Researcher: The target is a DUF3077 domain-containing protein from Pseudomonas reidholzensis. Its site is mostly helical, with adjoining loops, and the binder is an antibody Fv.

Target: MKKIVPDPPQRNPFYASIHPDLFPPDALAHACELLRGVSSTLEAHCRVHTGEPGTPIVANAAHCTDTALALIEHVFDCCNGEGVVR

Starting design: VH: QVQLVQSGAEVKKPGSSVKVSCEASGVIFSNSVFSWVRQAPGQGLEWMGGIFILLDVANYAQKFQGRVTITADGLTSTVYMELSRLRSEDTAVYFCARIKFFTKEYYGVLGIWGQGTMVTVSA VL: DIQMTQSPSSLSASVGDRVTITCRASQSSFLYLNWYQQKPGKAPSLLIFSASNLQSGVPSRFSGSGSGTDFTLTISSLQPEDFATYYCQQNYDSRWTFGQGTKVEIK

A model of the two together, with the target as the first chain:
């Protein structure tokens, strides 16, 4: 299991633009890193602001972020596929 | 069981090309990601490039850009690496490997490796 | 490209010794660093992924640590089957690179 690490102190290397040679699995992995950071931030916000107006909207955004992560996880599961191709 | 079986050893002259094959079994080939790594005698590992089969997209190390081509044949579940304009410095064992993804970690590694193919370049 | 420098290039050790191998990246690879073991005449095999996670089936005497630019592979009590060459490898950017390797030999 990949260890969850606080946002690094250094600049995000994912650019003002996306290089055309970026290999698709690497692009997905980096997108997941960004989404996990967003999810953690939204989750922390909801925890601190429990019961306040607007918290349900942020919680819904966190759910959307988690759903996007689950979809990308599904893609990686497909890439790991084993068995005899029929 | 997952297995990568590579083609046999080759002896080549400088200036020629070599095409090494890697046949995958026990995997869903169309969804797989493969890499090629080489190792000169007594030297370390050197990543050459990879291919995402589903999208038919390959990526190459800068050192090999323009000389290496990685392709695949879905009918035979085989990945190929072709290296052109061979030099004596290209003498090496060439490995194919399938990427294993740790899906919860969104992380890919060189998981399963072929047995290696010795390519010797000599006059 | 991110350059990976391993230290030492080789070492001699006895069964039971604690072995430490270091790997330094020319720029931060965060936690995107893997360790592979290679025995003579064989293909490499994965030991550690994402700096510190043991691959399934790898003995607990192997451990990895570090982040950013400095990473360490430790074998707490060297066994006869551990005499091999070890490689670090970064997969942070799209052009993966290996360290030059560390050969662990019997003393």
């Amino acid at each position: 299991m990949k260890k969850i690490v606080p946002d690094p102190p250094q600049r995000n290397p994912f650019y003002a633009s996306i290089h055309p040679d970026l290999f698709p699995p690497d692009a997905l992995a980096h997108a997941c890193e960004l989404l996990r950071g967003v999810s953690s931030t939204l989750e922390a916000h909801c925890r601190v602001h429990t019961g306040e107006p607007g918290t349900p909207i942020v919680a819904n955004a966190a759910h959307c972020t988690d759903t996007a992560l689950a979809l990308i996880e599904h893609v990686f599961d497909c890439c790991n596929g084993e068995g005899v191709v029929r | 069981q997952v297995q990568l079986v590579q083609s046999g050893a080759e002896v080549k002259k400088p200036g020629s090309s070599v095409k090494v094959s890697c046949e995958a079994s026990g995997v869903i080939f169309s969804n797989s990601v493969f890499s090629w790594v080489r190792q000169a005698p007594g030297q370390g590992l050197e990543w050459m490039g990879g291919i995402f089969i589903l999208l038919d997209v390959a990526n190459y190390a800068q050192k090999f850009q323009g000389r290496v081509t990685i392709t695949a044949d879905g009918l035979t579940s085989t990945v190929y690496m072709e290296l052109s304009r061979l030099r004596s410095e290209d003498t090496a064992v060439y490995f194919c490997a399938r990427i294993k993804f740790f899906t919860k970690e969104y992380y890919g590694v060189l998981g399963i490796w072929g047995q290696g193919t010795m390519v010797t370049v000599s006059a | 490209d991110i350059q990976m420098t391993q230290s030492p290039s080789s070492l001699s050790a006895s069964v039971g010794d604690r072995v430490t191998i270091t790997c330094r990246a020319s720029q931060s690879s965060f936690l995107y660093l893997n360790w592979y073991q290679q025995k003579p005449g064989k293909a490499p095999s994965l030991l550690i992924f994402s700096a510190s996670n043991l691959q399934s089936g790898v003995p607990s005497r192997f451990s990895g640590s570090g982040s950013g630019t400095d990473f360490t592979l430790t074998i707490s009590s060297l066994q006869p089957e551990d005499f091999a060459t070890y490689y670090c490898q970064q997969n942070y950017d799209s052009r993966w690179t290996f360290g030059q390797g560390t050969k662990v030999e019997i003393k």

Modeller: Structures and outcomes alike are computed predictions, with nothing measured in a lab. H: and L: mark the binder's heavy and light chains, target residues have no prefix, and numbering runs sequentially along each chain.

Researcher: The first trial pairs H:N59Y with H:R98P. In CDR-H2, H:N59 rests on F23; in CDR-H3, H:R98 touches N80 and hydrogen-bonds to the backbone of C79 and G81. What happens?

Modeller: The pair is predicted to destabilize the complex, and no reliable pose emerges. Proline cannot donate arginine's hydrogen bonds, which may explain it.

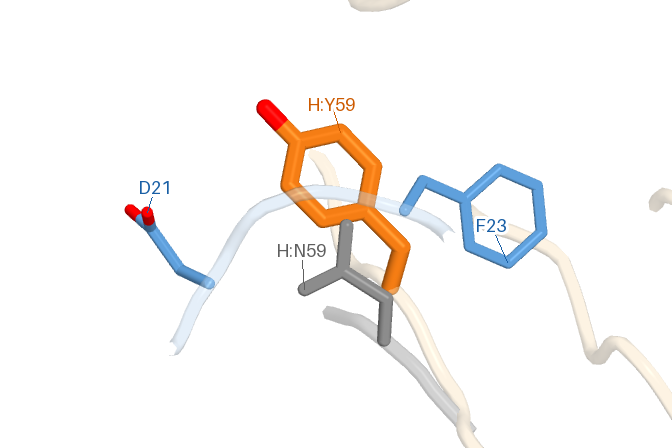
H:N59Y near D21 and F23, with the old side chain gray, the new one orange and target residues blue. The close-ups each come from a single predicted structure, whose polar contacts are dashed; some don't hold up in repeat predictions, and the text doesn't count them.

Researcher: What about H:R98Y with H:A58S, where the CDR-H2 alanine grazes F23?

Modeller: That is expected to hurt, and the pose is uncertain. Tyrosine probably cannot reproduce arginine's reach to the backbone carbonyls.

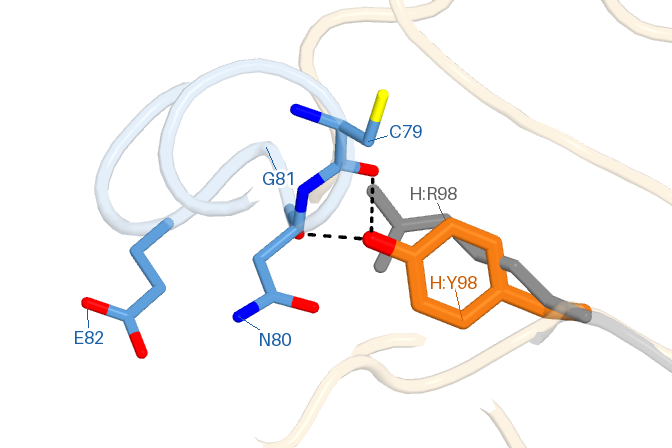
H:R98Y beside C79, N80 and G81.

Researcher: Next come H:N59Q and H:F101R. In CDR-H3, H:F101 lies against P25, F76, C79 and N80, its backbone bonding to N80.

Modeller: This is a poorer predicted binder, with no dependable placement. A charge may be unwelcome in that largely nonpolar patch, though the glutamine could contribute.

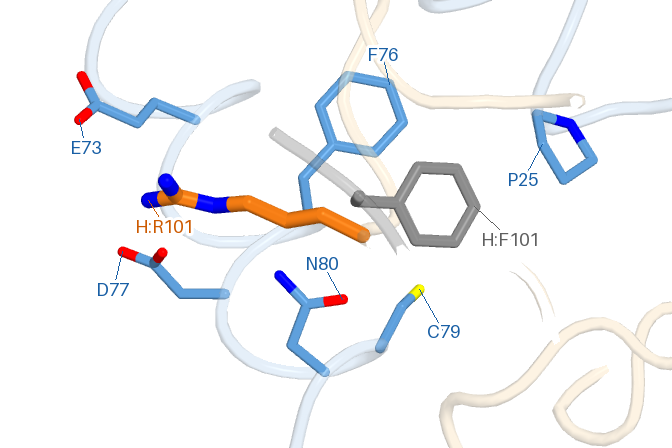
H:F101R, laid onto the earlier design's pose, near P25, F76 and C79.

Researcher: And H:V33L with L:S94R? H:V33 in CDR-H1 meets F23, while L:S94 in CDR-L3 skims D21, L22, F23 and D26.

Modeller: They are predicted to diminish binding. The new contacts are unresolved, but both side chains grow, so crowding around F23 is plausible.

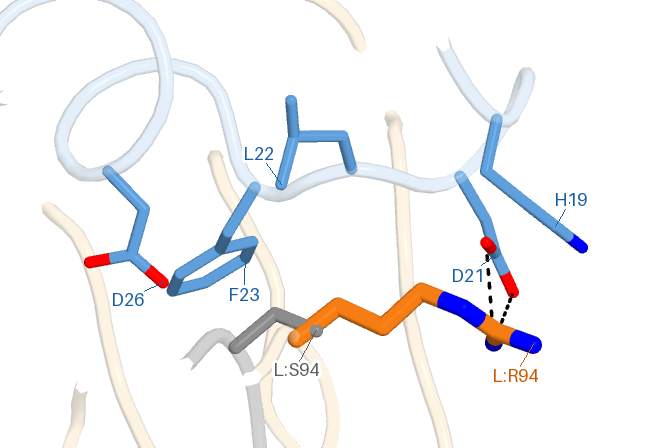
L:S94R near D21, F23 and D26.

Researcher: Take H:F101W with H:Y106V. In CDR-H3, H:Y106 contacts C32, R36, L69, E73 and F76, and hydrogen-bonds to R36.

Modeller: Predicted binding is about unchanged, so the starting design stays. H:W101 keeps the phenylalanine's contacts, while H:V106 touches A29, C32 and F76 without the R36 bond. Both edits may be tolerated, or their effects may cancel.

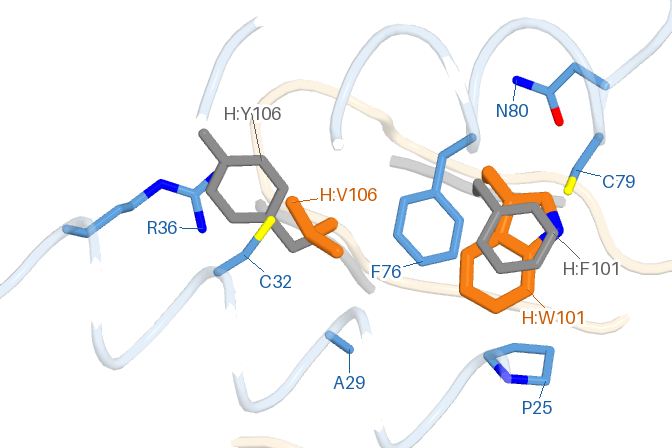
H:Y106V and H:F101W among P25, C32, R36 and F76.

Researcher: How do H:S32P and H:T103I fare? H:S32 in CDR-H1 brushes C79, and H:T103 in CDR-H3 sits against F76 and D77.

Modeller: They are expected to reduce affinity and give no trustworthy pose. Proline might distort CDR-H1, or isoleucine might suit the acidic D77 poorly.

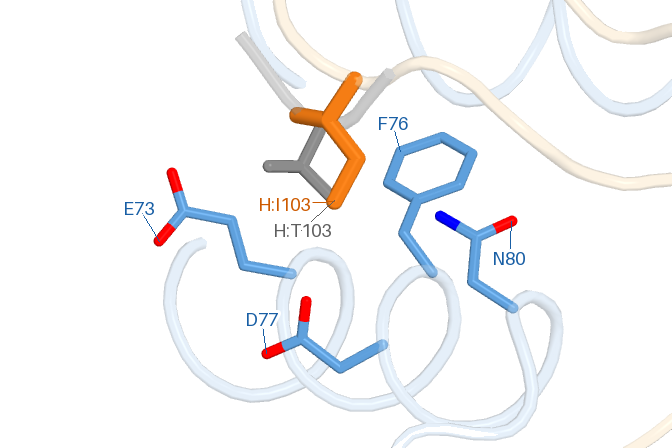
H:T103I beside F76 and D77.

Researcher: Now H:I28R and L:N53Y. H:I28 in CDR-H1 leans on G81 and E82, bonding backbone to backbone with G81. L:N53 in CDR-L2 has no lasting contact.

Modeller: The combination is expected to hurt. Arginine near E82 looks attractive, but without a settled pose the cause stays unclear.

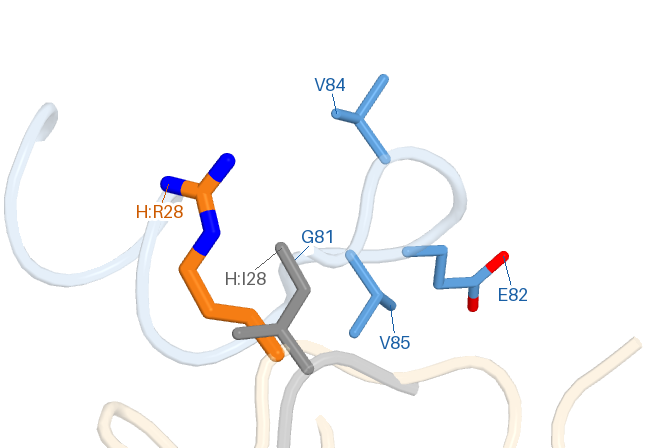
H:I28R near G81 and E82.

Researcher: Suppose H:F101W returns with H:F52L. In CDR-H2, H:F52 nestles against F23, P24, P25 and C79.

Modeller: That is predicted to destabilize the complex, leaving its geometry uncertain. Tryptophan is tolerated in its earlier pairing, so suspicion falls on losing the H:F52 ring, since aromatic faces stack well on prolines.

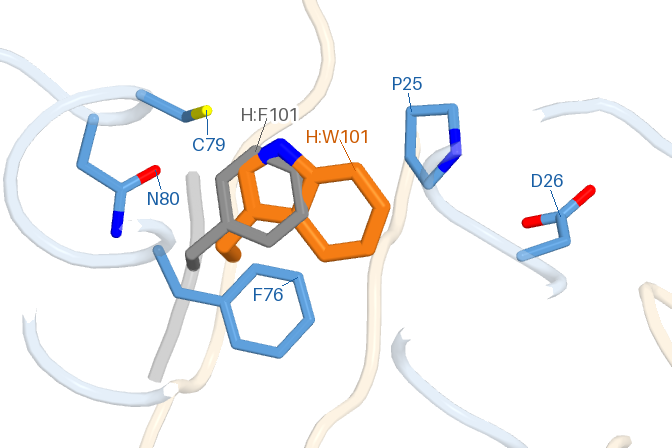
H:F101W near P25, F76 and C79.

Researcher: What if H:R98Y accompanies L:Y92H? In CDR-L3, L:Y92 touches the target's H30 and bonds to it through its own backbone.

Modeller: The result is a poorer predicted binder with no clear pose. Every replacement of H:R98 fares poorly, suggesting its hydrogen bonds matter, though none is tested alone.

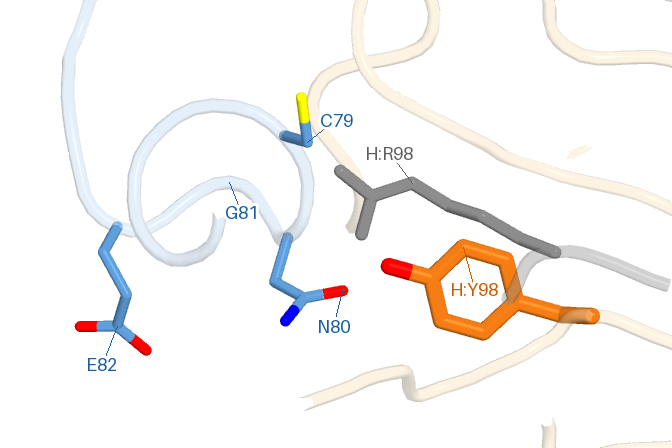
H:R98Y near C79, G81 and E82.

Researcher: Consider L:Y32R and L:F49W. L:Y32 in CDR-L1 touches K2 and hydrogen-bonds to E33; the framework's L:F49 makes no consistent contact.

Modeller: These are expected to enhance affinity, and both carry forward. L:R32 forms a salt bridge with E33, while L:W49 still lacks a regular target partner. Charge pairing is the likelier cause, although the edits are not separated.

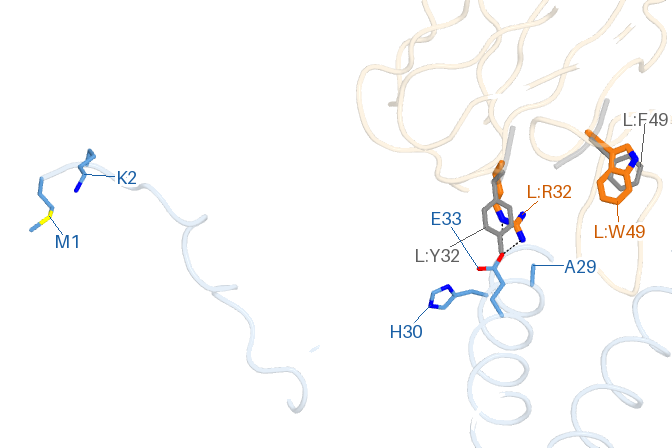
L:Y32R and L:F49W with the target's K2, H30 and E33.

Researcher: On that design, what of H:K104I and L:S94P? Here H:K104 in CDR-H3 makes a salt bridge with E73, and its backbone bonds to R36. L:S94 hydrogen-bonds to D26 and the backbone of F23.

Modeller: They are predicted to diminish binding sharply, with no credible pose. Isoleucine removes the charge and proline the hydroxyl, probably costing polar contacts on both binder chains.

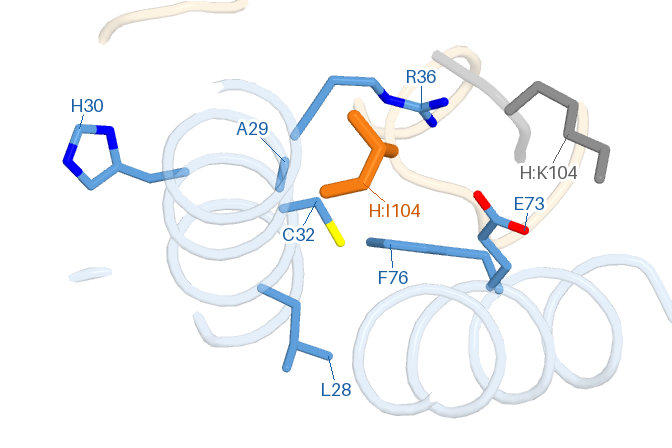
H:K104I, laid onto the earlier design's pose, near R36 and E73.

Researcher: And L:S94R with H:G108P, at a CDR-H3 glycine without persistent target contact?

Modeller: The pair is expected to hurt, and its contacts are undetermined. Arginine may not fit where serine does, or proline may strain the loop.

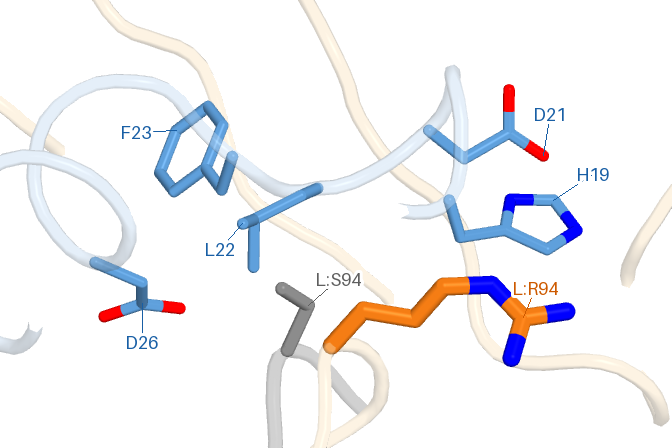
L:S94R beside F23 and D26.

Researcher: Next are H:I28F and H:F101L. H:I28 still holds G81, and H:F101 covers P25, F76 and C79.

Modeller: This is a far poorer predicted binder than the best design so far, and it cannot be placed reliably. Leucine may fill the patch less well than an aromatic ring, and phenylalanine may crowd G81.

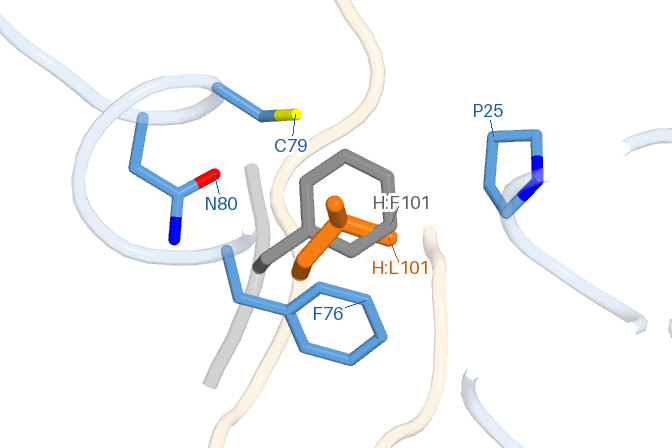
H:F101L among P25, F76 and C79.

Researcher: How about H:Y106H with L:S94Y? H:Y106 now lies along A29, C32, R36 and F76, bonding to R36, and L:S94 bonds to F23 and D26.

Modeller: They are expected to reduce affinity, with no convincing pose. Every design replacing L:S94 loses ground, hinting that a small polar residue suits it, though histidine's smaller ring may also matter.

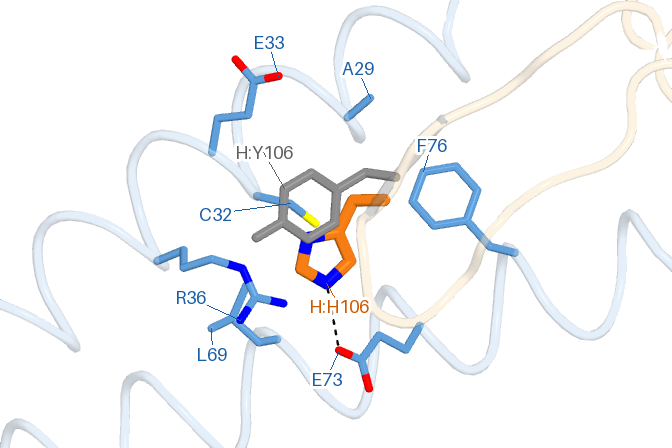
H:Y106H near C32, R36 and F76.

Researcher: Then H:G26D and H:L55F? H:G26 in CDR-H1 shares a backbone hydrogen bond with G83, and H:L55 in CDR-H2 touches P24.

Modeller: These are predicted to destabilize the complex greatly, and the arrangement is unresolved. The loop may need glycine's flexibility, aspartate may repel E82, or phenylalanine may be too bulky.

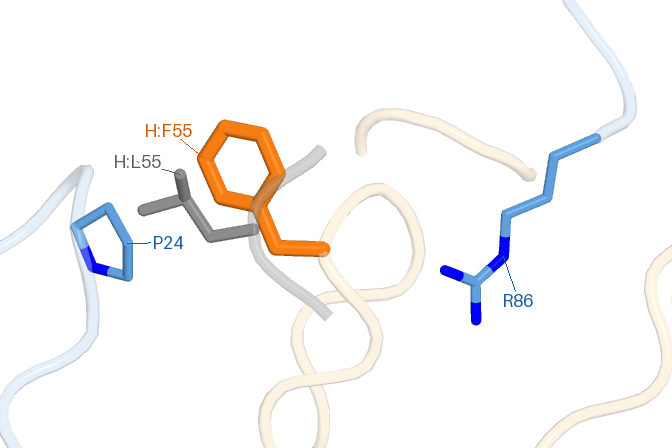
H:L55F with P24 and R86.

Researcher: What follows from H:V57A and H:L110A? H:V57 in CDR-H2 rests on P24; H:L110 in CDR-H3 has no stable target contact.

Modeller: They are predicted to boost binding, and both are kept. H:A57 still meets P24, and H:A110 gains no contact. Elsewhere, L:D93 gains a hydrogen bond to the target's H30 and presses against D26 despite their like charges, while H:Y106 loses F76. The smaller side chains may let the loops resettle.

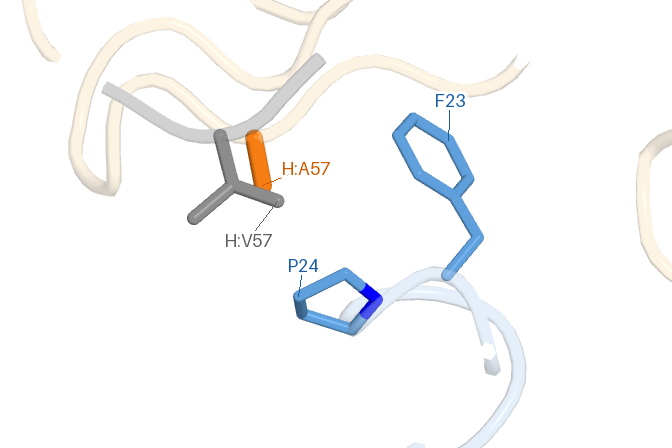
H:V57A beside F23 and P24.

Researcher: Now take H:S32Y and H:Y106L. H:S32 grazes C79, while H:Y106 spans A29, C32, E33, R36, L69 and E73, hydrogen-bonding to R36 and E73.

Modeller: This is expected to hurt badly. H:L106 keeps much of the packing but loses the hydrogen bonds, and H:Y32 only brushes C79 and G81. The backbone bonds of H:G26 and H:I28 vanish, as does the contact of framework H:V2 with E82. Since H:Y106V is tolerated in an earlier pairing, displacement of CDR-H1 by the new tyrosine is a plausible cause.

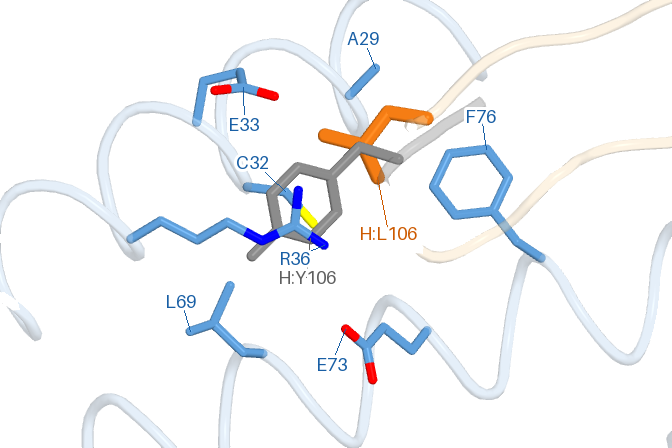
H:Y106L near E33, R36, E73 and F76.

Researcher: And H:A58T with H:E105P? H:A58 skims F23, and H:E105 in CDR-H3 has no sustained contact.

Modeller: They are predicted to stabilize the complex, and both are retained. H:T58 only grazes F23, and H:P105 brushes E33 and R36. H:Y106 regains F76 and bonds to E33 through its own backbone, while H:T103 leaves F76 and D77 and H:K104 loses its E73 salt bridge. Proline may favor a useful loop shape, or removing a negative charge near E33 may help, but neither edit is isolated.

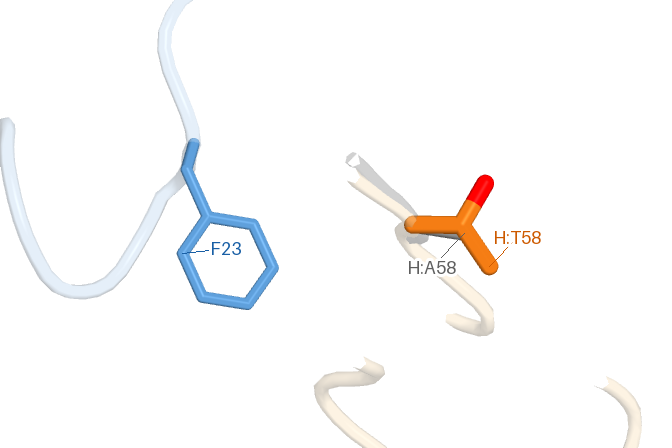
H:A58T beside F23.

Researcher: Which design is best overall?

Modeller: The one carrying L:Y32R, L:F49W, H:V57A, H:L110A, H:A58T and H:E105P. It is a far better predicted binder than the start, with moderate confidence in its interface.

Final design: VH: QVQLVQSGAEVKKPGSSVKVSCEASGVIFSNSVFSWVRQAPGQGLEWMGGIFILLDATNYAQKFQGRVTITADGLTSTVYMELSRLRSEDTAVYFCARIKFFTKPYYGVAGIWGQGTMVTVSA VL: DIQMTQSPSSLSASVGDRVTITCRASQSSFLRLNWYQQKPGKAPSLLIWSASNLQSGVPSRFSGSGSGTDFTLTISSLQPEDFATYYCQQNYDSRWTFGQGTKVEIK

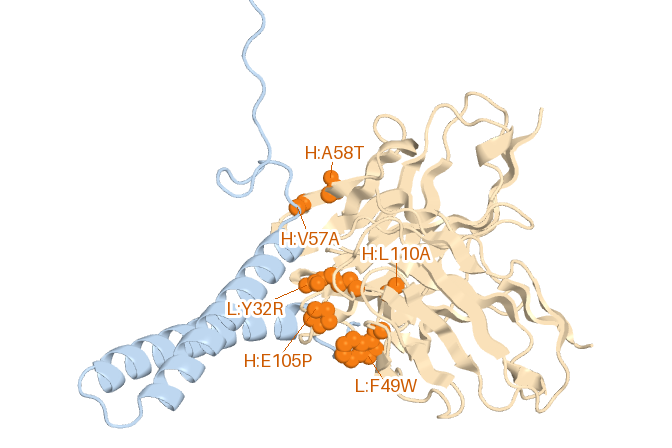
The whole final complex, with the target pale blue, the binder pale orange and side chains that differ from the start as orange spheres.

Researcher: What does this target want from a binder?

Modeller: The predictions favor aromatic rings at H:F52 and H:F101, which together cover F23 to P25, F76 and C79. They favor arginine at H:R98 for the backbone of C79 and G81, a positive charge at L:R32 facing E33, and a small hydroxyl side chain at L:S94 beside D26. H:G26 and H:I28 hold the loop around G81 through backbone bonds. H:Y106 spans the helical surface, though valine is tolerated in one pairing.

They disfavor added bulk at L:S94 or in CDR-H1, a charged or aliphatic replacement for H:F101, and losing H:R98. Positions with little target contact appear to offer room for tuning loop shape. Because every trial pairs its edits, each single-position preference remains an inference.